# Reading a minibinder's interface with an ASCH domain

The target is an ASCH domain-containing protein from Streptosporangiaceae, and the sequence here may be just one domain of it. The binding site is mostly loops, where an exposed tryptophan and leucine sit among several positively charged side chains.

Target sequence: MRMLTVRQPWAALIVAGIKDVENRPWTTRYRGGLLIHAGRKTDAEGFELMEQLGVALEGPLLHGVILGSVNLTDIRRDSPSPWARLGENHWLLADAQPAVRPMTAIGALGLRPAPAGWEQAFAA

Starting minibinder, 76 residues: SEKELVRKAMKKVYKKHAKKVKDPEIQKEFKAFYLENLKEVLDELEDTGDLEGVIKENRKLFDEAFKYFIIDIVGQ

The binder meets this surface with its second and third helices. Each round makes one change to the running best, and the change carries forward only if it ranks better. All structures and binding outcomes here are computed predictions, not experimental observations.

## 1. What does V74A do near the binder's tail?

V74A scores level with the starting design, so valine stays. At the end of helix 3, V74 hydrogen-bonds through its backbone to target R29, while alanine has no lasting contact with the target. That bond appears to count for little.

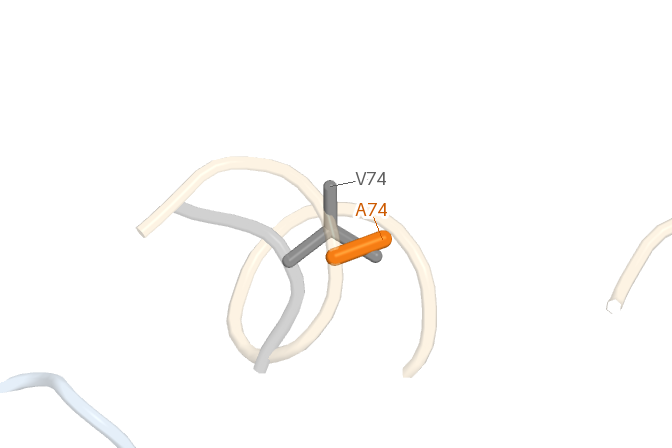
V74A is shown with the old side chain in gray and the new one in orange; target residues, blue in other close-ups, are too distant to appear. These views use one predicted model apiece and draw its polar contacts as dashes; the text counts only contacts that most of the models share.

## 2. How does E36Y fare in helix 2?

E36Y ranks far better and becomes the running best. Glutamate lies against target P25 and hydrogen-bonds to W26. Tyrosine gives up that bond and rests against both residues, while binder Y68 loses touch with target R112. Proline and tryptophan offer good surfaces for an aromatic ring, but this comparison cannot separate the value of adding tyrosine from that of removing glutamate.

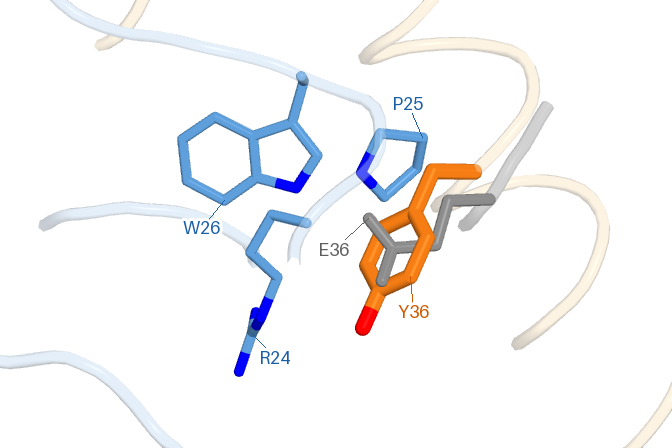
E36Y is shown beside target R24, P25 and W26.

## 3. What follows from F33N?

F33N is predicted to bind far worse and is dropped. From helix 2, phenylalanine spans target W26 and G110, whereas asparagine reaches only W26. A large nonpolar ring probably bridges these loops in a way that a short polar amide cannot. New contacts elsewhere, binder Y36 against target R24 and a salt bridge from binder D43 to target R7, do not compensate.

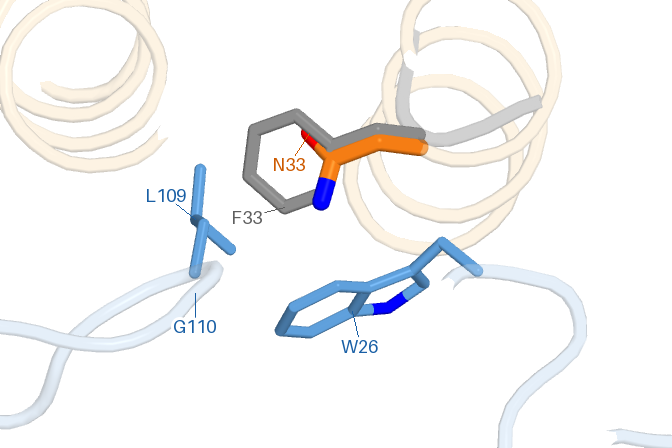
F33N appears with target W26, L109 and G110.

## 4. Where does E29N rank?

E29N scores above the running best and is kept alongside E36Y. In the running best, this helix 2 glutamate simply leans on target T27. Asparagine also hydrogen-bonds to the T27 backbone, as glutamate does in the starting design.

A short neutral amide may suit that backbone better. The benefit could also lie elsewhere, since binder Y36 picks up target R24, and target R112 gains a salt bridge with binder E64 and contact with Y68.

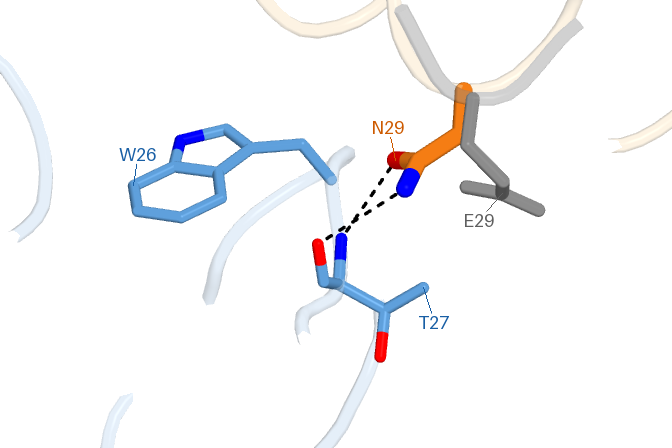
E29N is drawn next to target W26 and T27.

## 5. What happens with Y36Q?

Y36Q ranks about the same, and tyrosine remains. The ring lies along target R24, P25 and W26. Glutamine keeps the P25 contact and hydrogen-bonds to W26, while binder A32 also settles against P25. An aromatic ring is apparently not essential here.

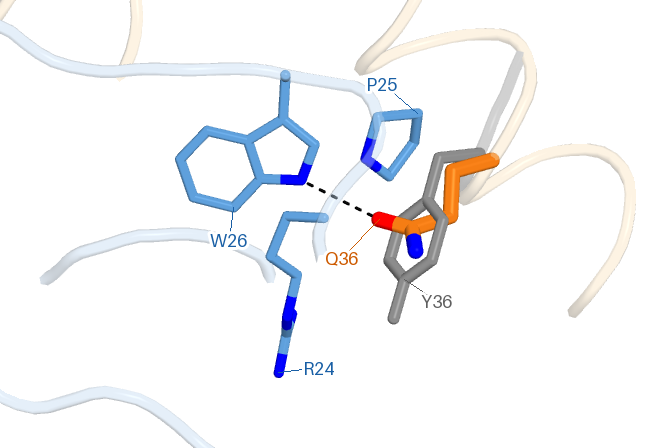
Y36Q is shown with target R24, P25 and W26.

## 6. Does F66L matter in helix 3?

F66L is expected neither to help nor to hurt, and is not kept. Neither side chain holds a contact with the target, which may be why one hydrophobic residue can replace the other. Elsewhere, binder A32 gains contact with target W26, and binder E40 loses its salt bridge to target K41.

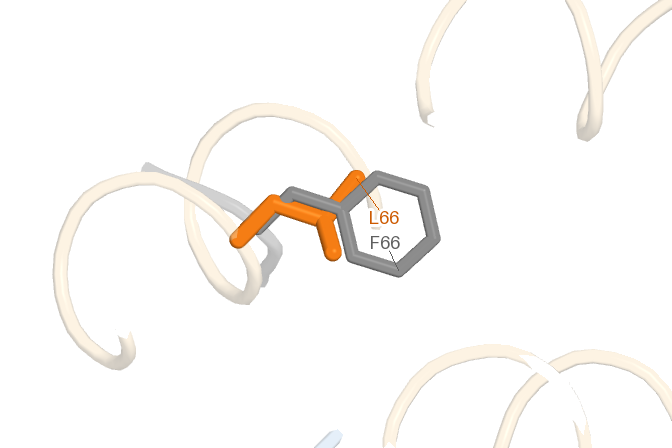
F66L is shown with no target residue near enough to draw.

## 7. What does the hydroxyl of F69Y do?

F69Y scores below the running best, so phenylalanine stays. Both rings reach from helix 3 to target W26. Meanwhile, target K41 switches its salt bridge from binder E40 to D47. The contacts do not clearly explain the loss, though a polar hydroxyl may be costly to accommodate beside the tryptophan.

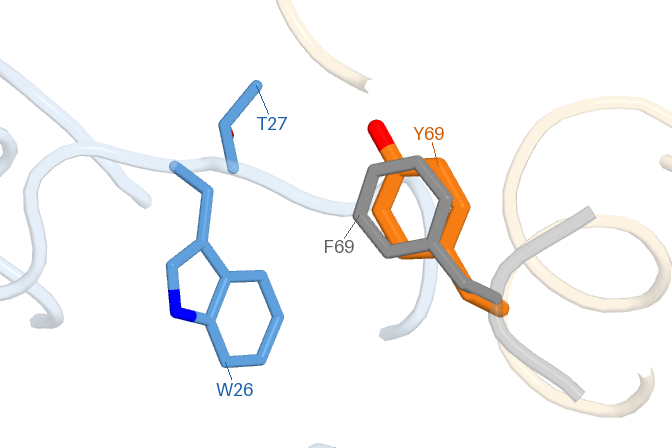
F69Y appears beside target W26 and T27.

## 8. How does the longer side chain of A32M compare?

A32M leaves predicted binding essentially unchanged and is set aside. Alanine, in helix 2, only grazes target P25 and W26, while methionine makes firmer contact with P25. There seems to be room for a flexible side chain, but no reward for filling it.

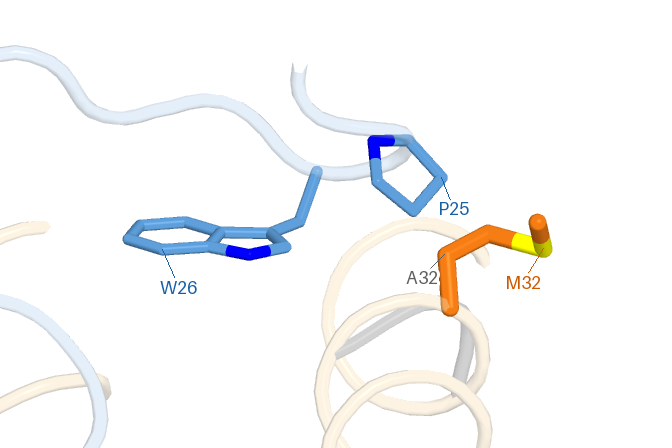
A32M is drawn with target P25 and W26.

## 9. What comes of adding a charge with L61D?

L61D is predicted to bind better and joins the running best. The helix 3 leucine hardly reaches target L109. Aspartate sits against L109 and hydrogen-bonds to its backbone. It also forms a salt bridge with target R112 and a hydrogen bond to that residue through its own backbone.

The likely reason is that a short carboxylate can serve both an exposed loop backbone and a nearby arginine. Elsewhere, binder A32 meets target W26 and binder E40 meets L109, while the salt bridges from binder E40 and E64 to target K41 and R112, respectively, disappear.

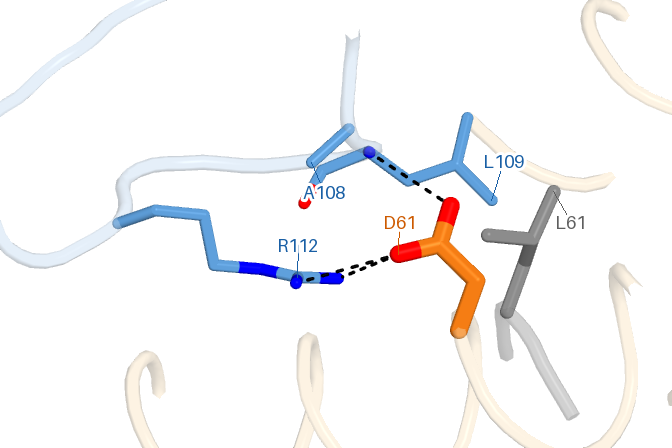
L61D is shown among target A108, L109 and R112.

## 10. What if Y36E restores the original residue?

Y36E ranks worse, so tyrosine is retained. By now tyrosine hydrogen-bonds to target R24 as well as lying along R24, P25 and W26. Glutamate makes a salt bridge to R24, touches P25 and W26, and hydrogen-bonds to W26. Binder N29 and A32 also gain contacts on that loop. These favorable-looking interactions do not explain the result, but its direction agrees with round 2.

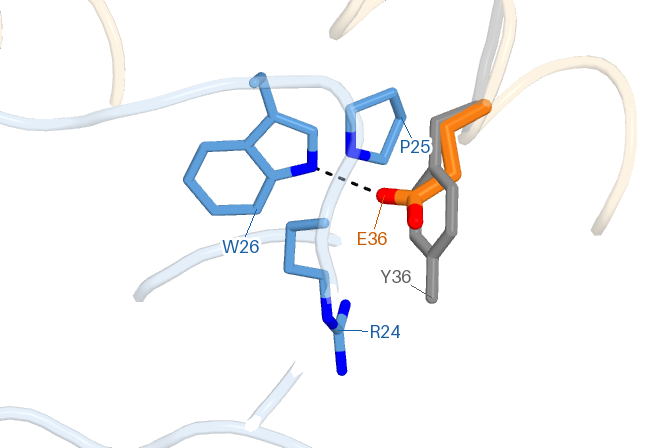
Y36E appears with target R24, P25 and W26.

## 11. What does the extra reach of N37Q do?

N37Q scores on a par with the running best and is not carried forward. Both amides touch target L109 from helix 2, and the longer glutamine adds a hydrogen bond to the backbone of target G110. Binder E44 also pairs with target R40. Such polar bonds may only repay the cost of displacing water.

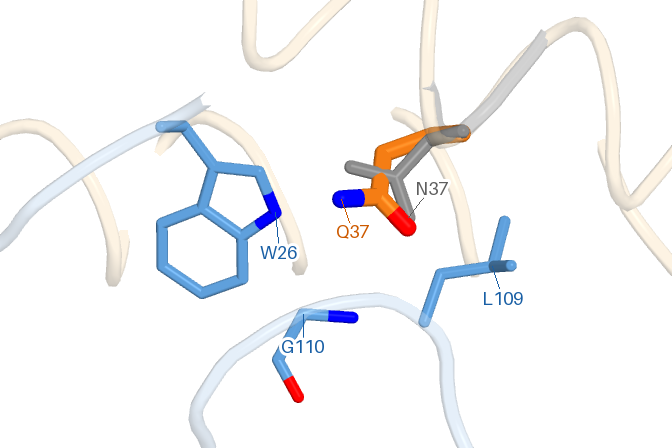
N37Q is drawn near target W26, L109 and G110.

## 12. How does a shorter acid fare in Y36D?

Y36D ranks about level with the running best, which keeps tyrosine. Aspartate loses the contacts with target R24 but stays against P25 and W26 and hydrogen-bonds to W26. Elsewhere, binder N37 bonds to the target G110 backbone, binder E64 pairs with target R112, and binder K39 no longer sits near the like charge of target R7.

Those shifts may offset the lost ring. With aspartate and glutamine both tolerated, neither charge nor length alone explains glutamate's poorer showing.

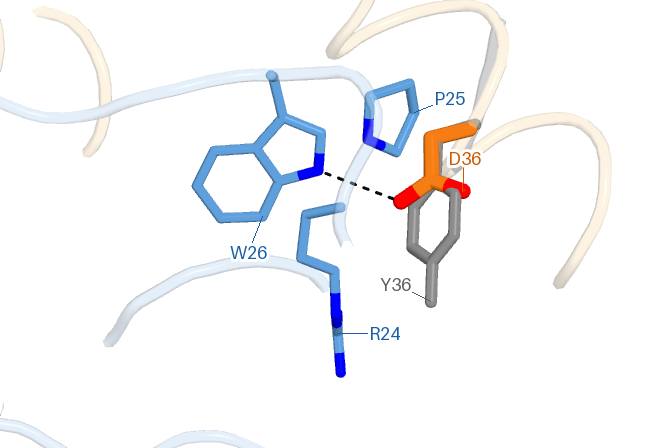
Y36D is shown beside target R24, P25 and W26.

## 13. What is the effect of F62L?

F62L is expected to help and enters the running best. Both side chains contact target L109 from helix 3, and the only addition is binder A32 against target P25. The smaller, branched leucine may fit L109 more comfortably than a rigid ring, although the contacts alone do not establish this.

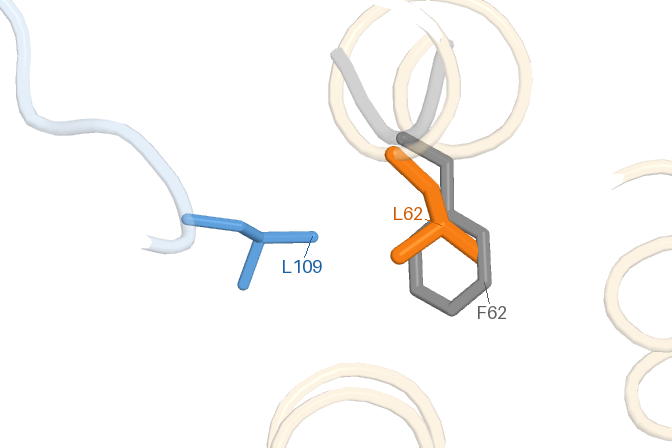
F62L appears next to target L109.

## 14. What does reversing a charge with E64K do?

E64K makes no appreciable difference to the ranking, and glutamate stays. At this helix 3 position, either residue merely brushes target R112. Lysine could repel an arginine, but these side chains probably have enough freedom to avoid each other.

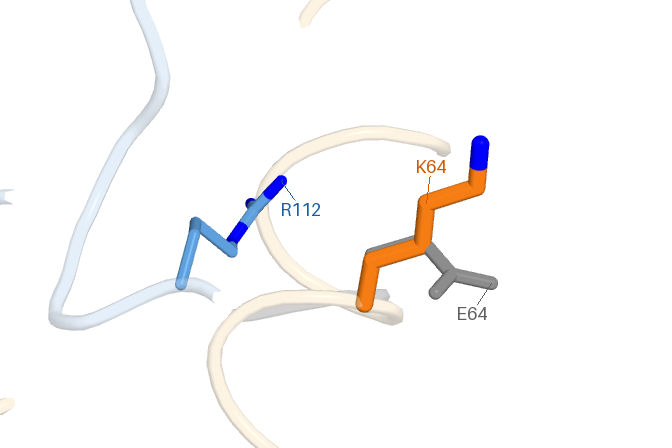
E64K is drawn with target R112.

## 15. And what about the neutral E64Q?

E64Q also scores about the same and is passed over. Like glutamate, glutamine makes only glancing contact with target R112. Negative, positive and neutral residues all rank alike, suggesting that charge here matters little while binder D61 engages that arginine.

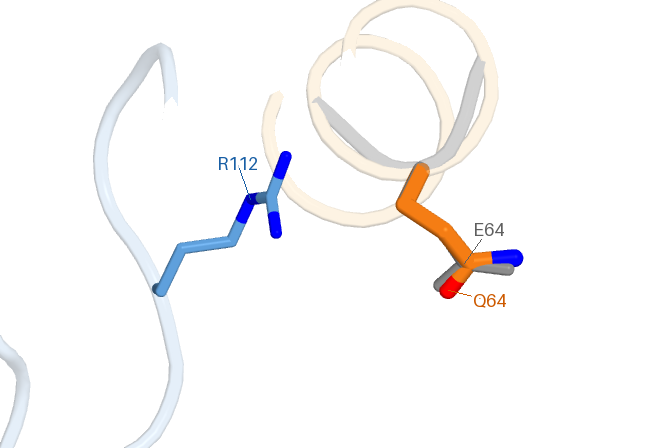
E64Q is shown near target R112.

## 16. How does I73N do late in helix 3?

With I73N, predicted binding holds steady, so isoleucine remains. Isoleucine rests on target T28, whereas asparagine hydrogen-bonds to the backbone of target R29. Binder A32 loses contact with target P25 and W26, and binder F69 loses W26. The new bond may balance those losses.

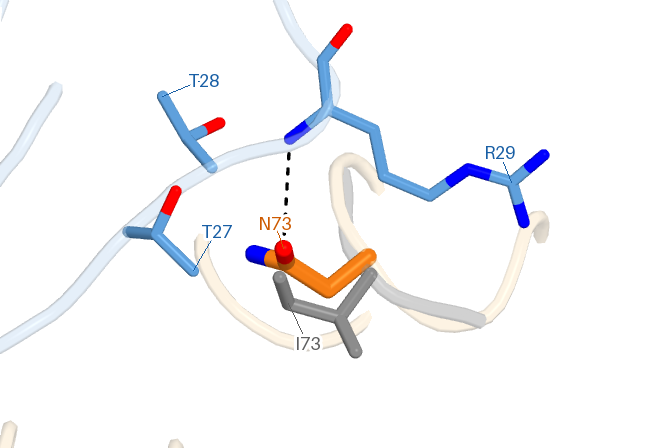
I73N appears with target T27, T28 and R29.

## 17. Where does N29T land?

N29T ranks alongside the running best and is not adopted. Threonine reproduces what asparagine does, touching target T27 and hydrogen-bonding to its backbone. A small neutral polar residue seems sufficient, whether it carries a hydroxyl or an amide.

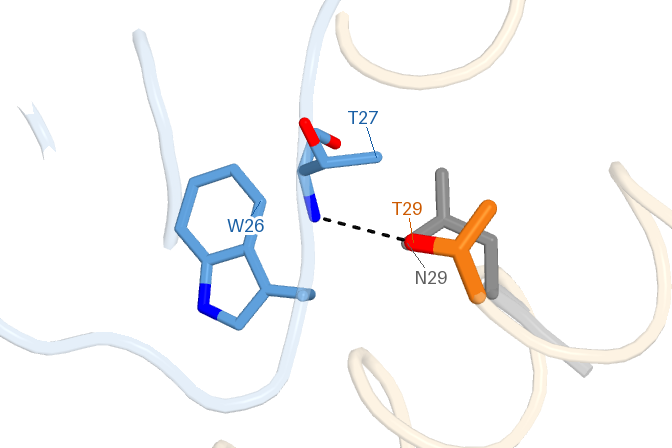
N29T is drawn beside target W26 and T27.

## 18. What does I73M change?

I73M scores much like the running best, which stays as it is. Methionine trades isoleucine's contact with target T28 for a hydrogen bond from its own backbone to target R29. Branched, polar and flexible side chains perform similarly here, so the position appears permissive.

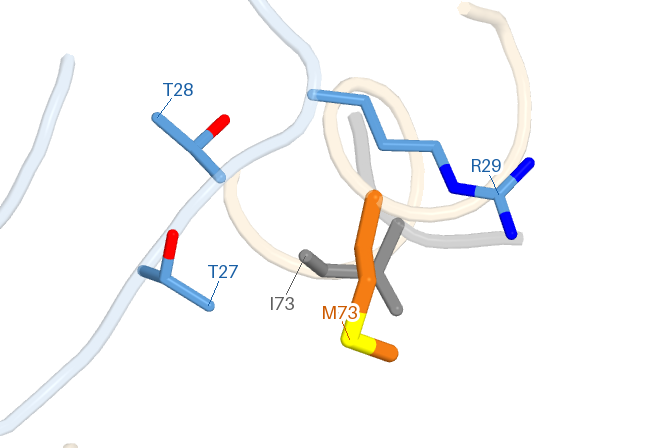
I73M is shown alongside target T27, T28 and R29.

## 19. What happens when A65L adds bulk?

A65L is expected to hurt binding badly and is rejected. Alanine in helix 3 sits against target L109, and leucine extends that contact to G110 and R112. However, binder D61 loses both its contact with L109 and its hydrogen bond to that backbone, and binder A32 loses target W26. The larger side chain probably props the helix away from the loop.

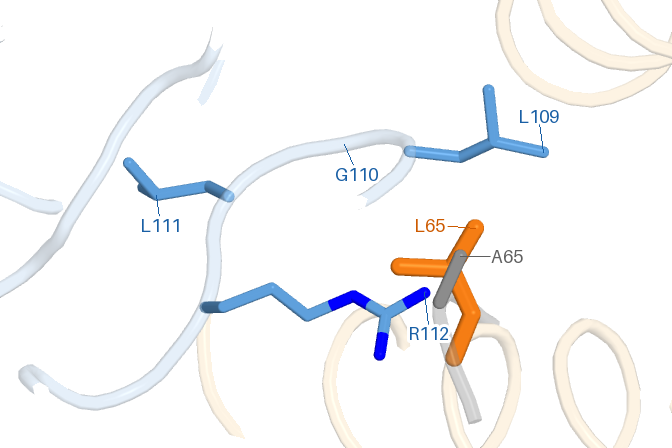
A65L appears among target L109, G110, L111 and R112.

## The best design and what this target wants

The overall best carries E29N/E36Y/L61D/F62L. It ranks far better than the start, and its interface is predicted with confidence.

Final sequence: SEKELVRKAMKKVYKKHAKKVKDPEIQKNFKAFYLYNLKEVLDELEDTGDLEGVIKENRKDLDEAFKYFIIDIVGQ

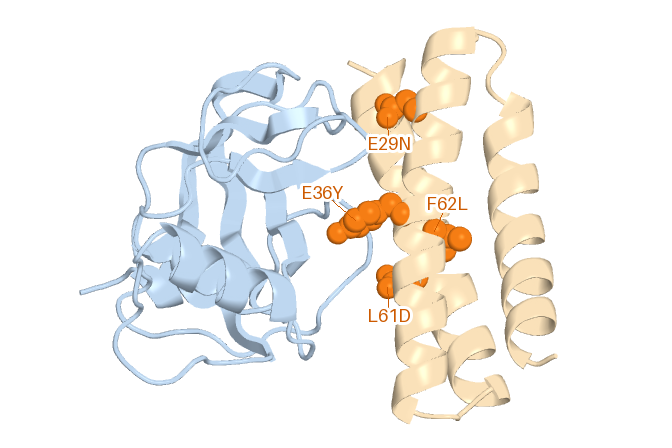
The final complex is shown with the target in pale blue, the binder in pale orange and the side chains that differ from the start as orange spheres.

Around target W26, the predictions favor phenylalanine at binder positions 33 and 69, and a small neutral polar residue, asparagine or threonine, at 29 to meet the target T27 backbone. Tyrosine at 36 covers target R24, P25 and W26, although glutamine and aspartate rank about as well.

Around target L109, they favor compact side chains: leucine over phenylalanine at binder position 62, alanine at 65, and aspartate at 61 to engage the loop backbone and target R112. Other acids complete the modelled interface, with binder E40 and D43 facing target R7 and binder D72 facing target R2, but no round tests them directly.

The choices predicted to weaken binding are asparagine at 33 and leucine at 65, both by a wide margin, along with glutamate at 36 and tyrosine at 69. The changes tried at 32, 37, 64, 66, 73 and 74 make little difference. Overall, the predictions favor a close fit to the target's W26 and L109 loops over simply adding contacts.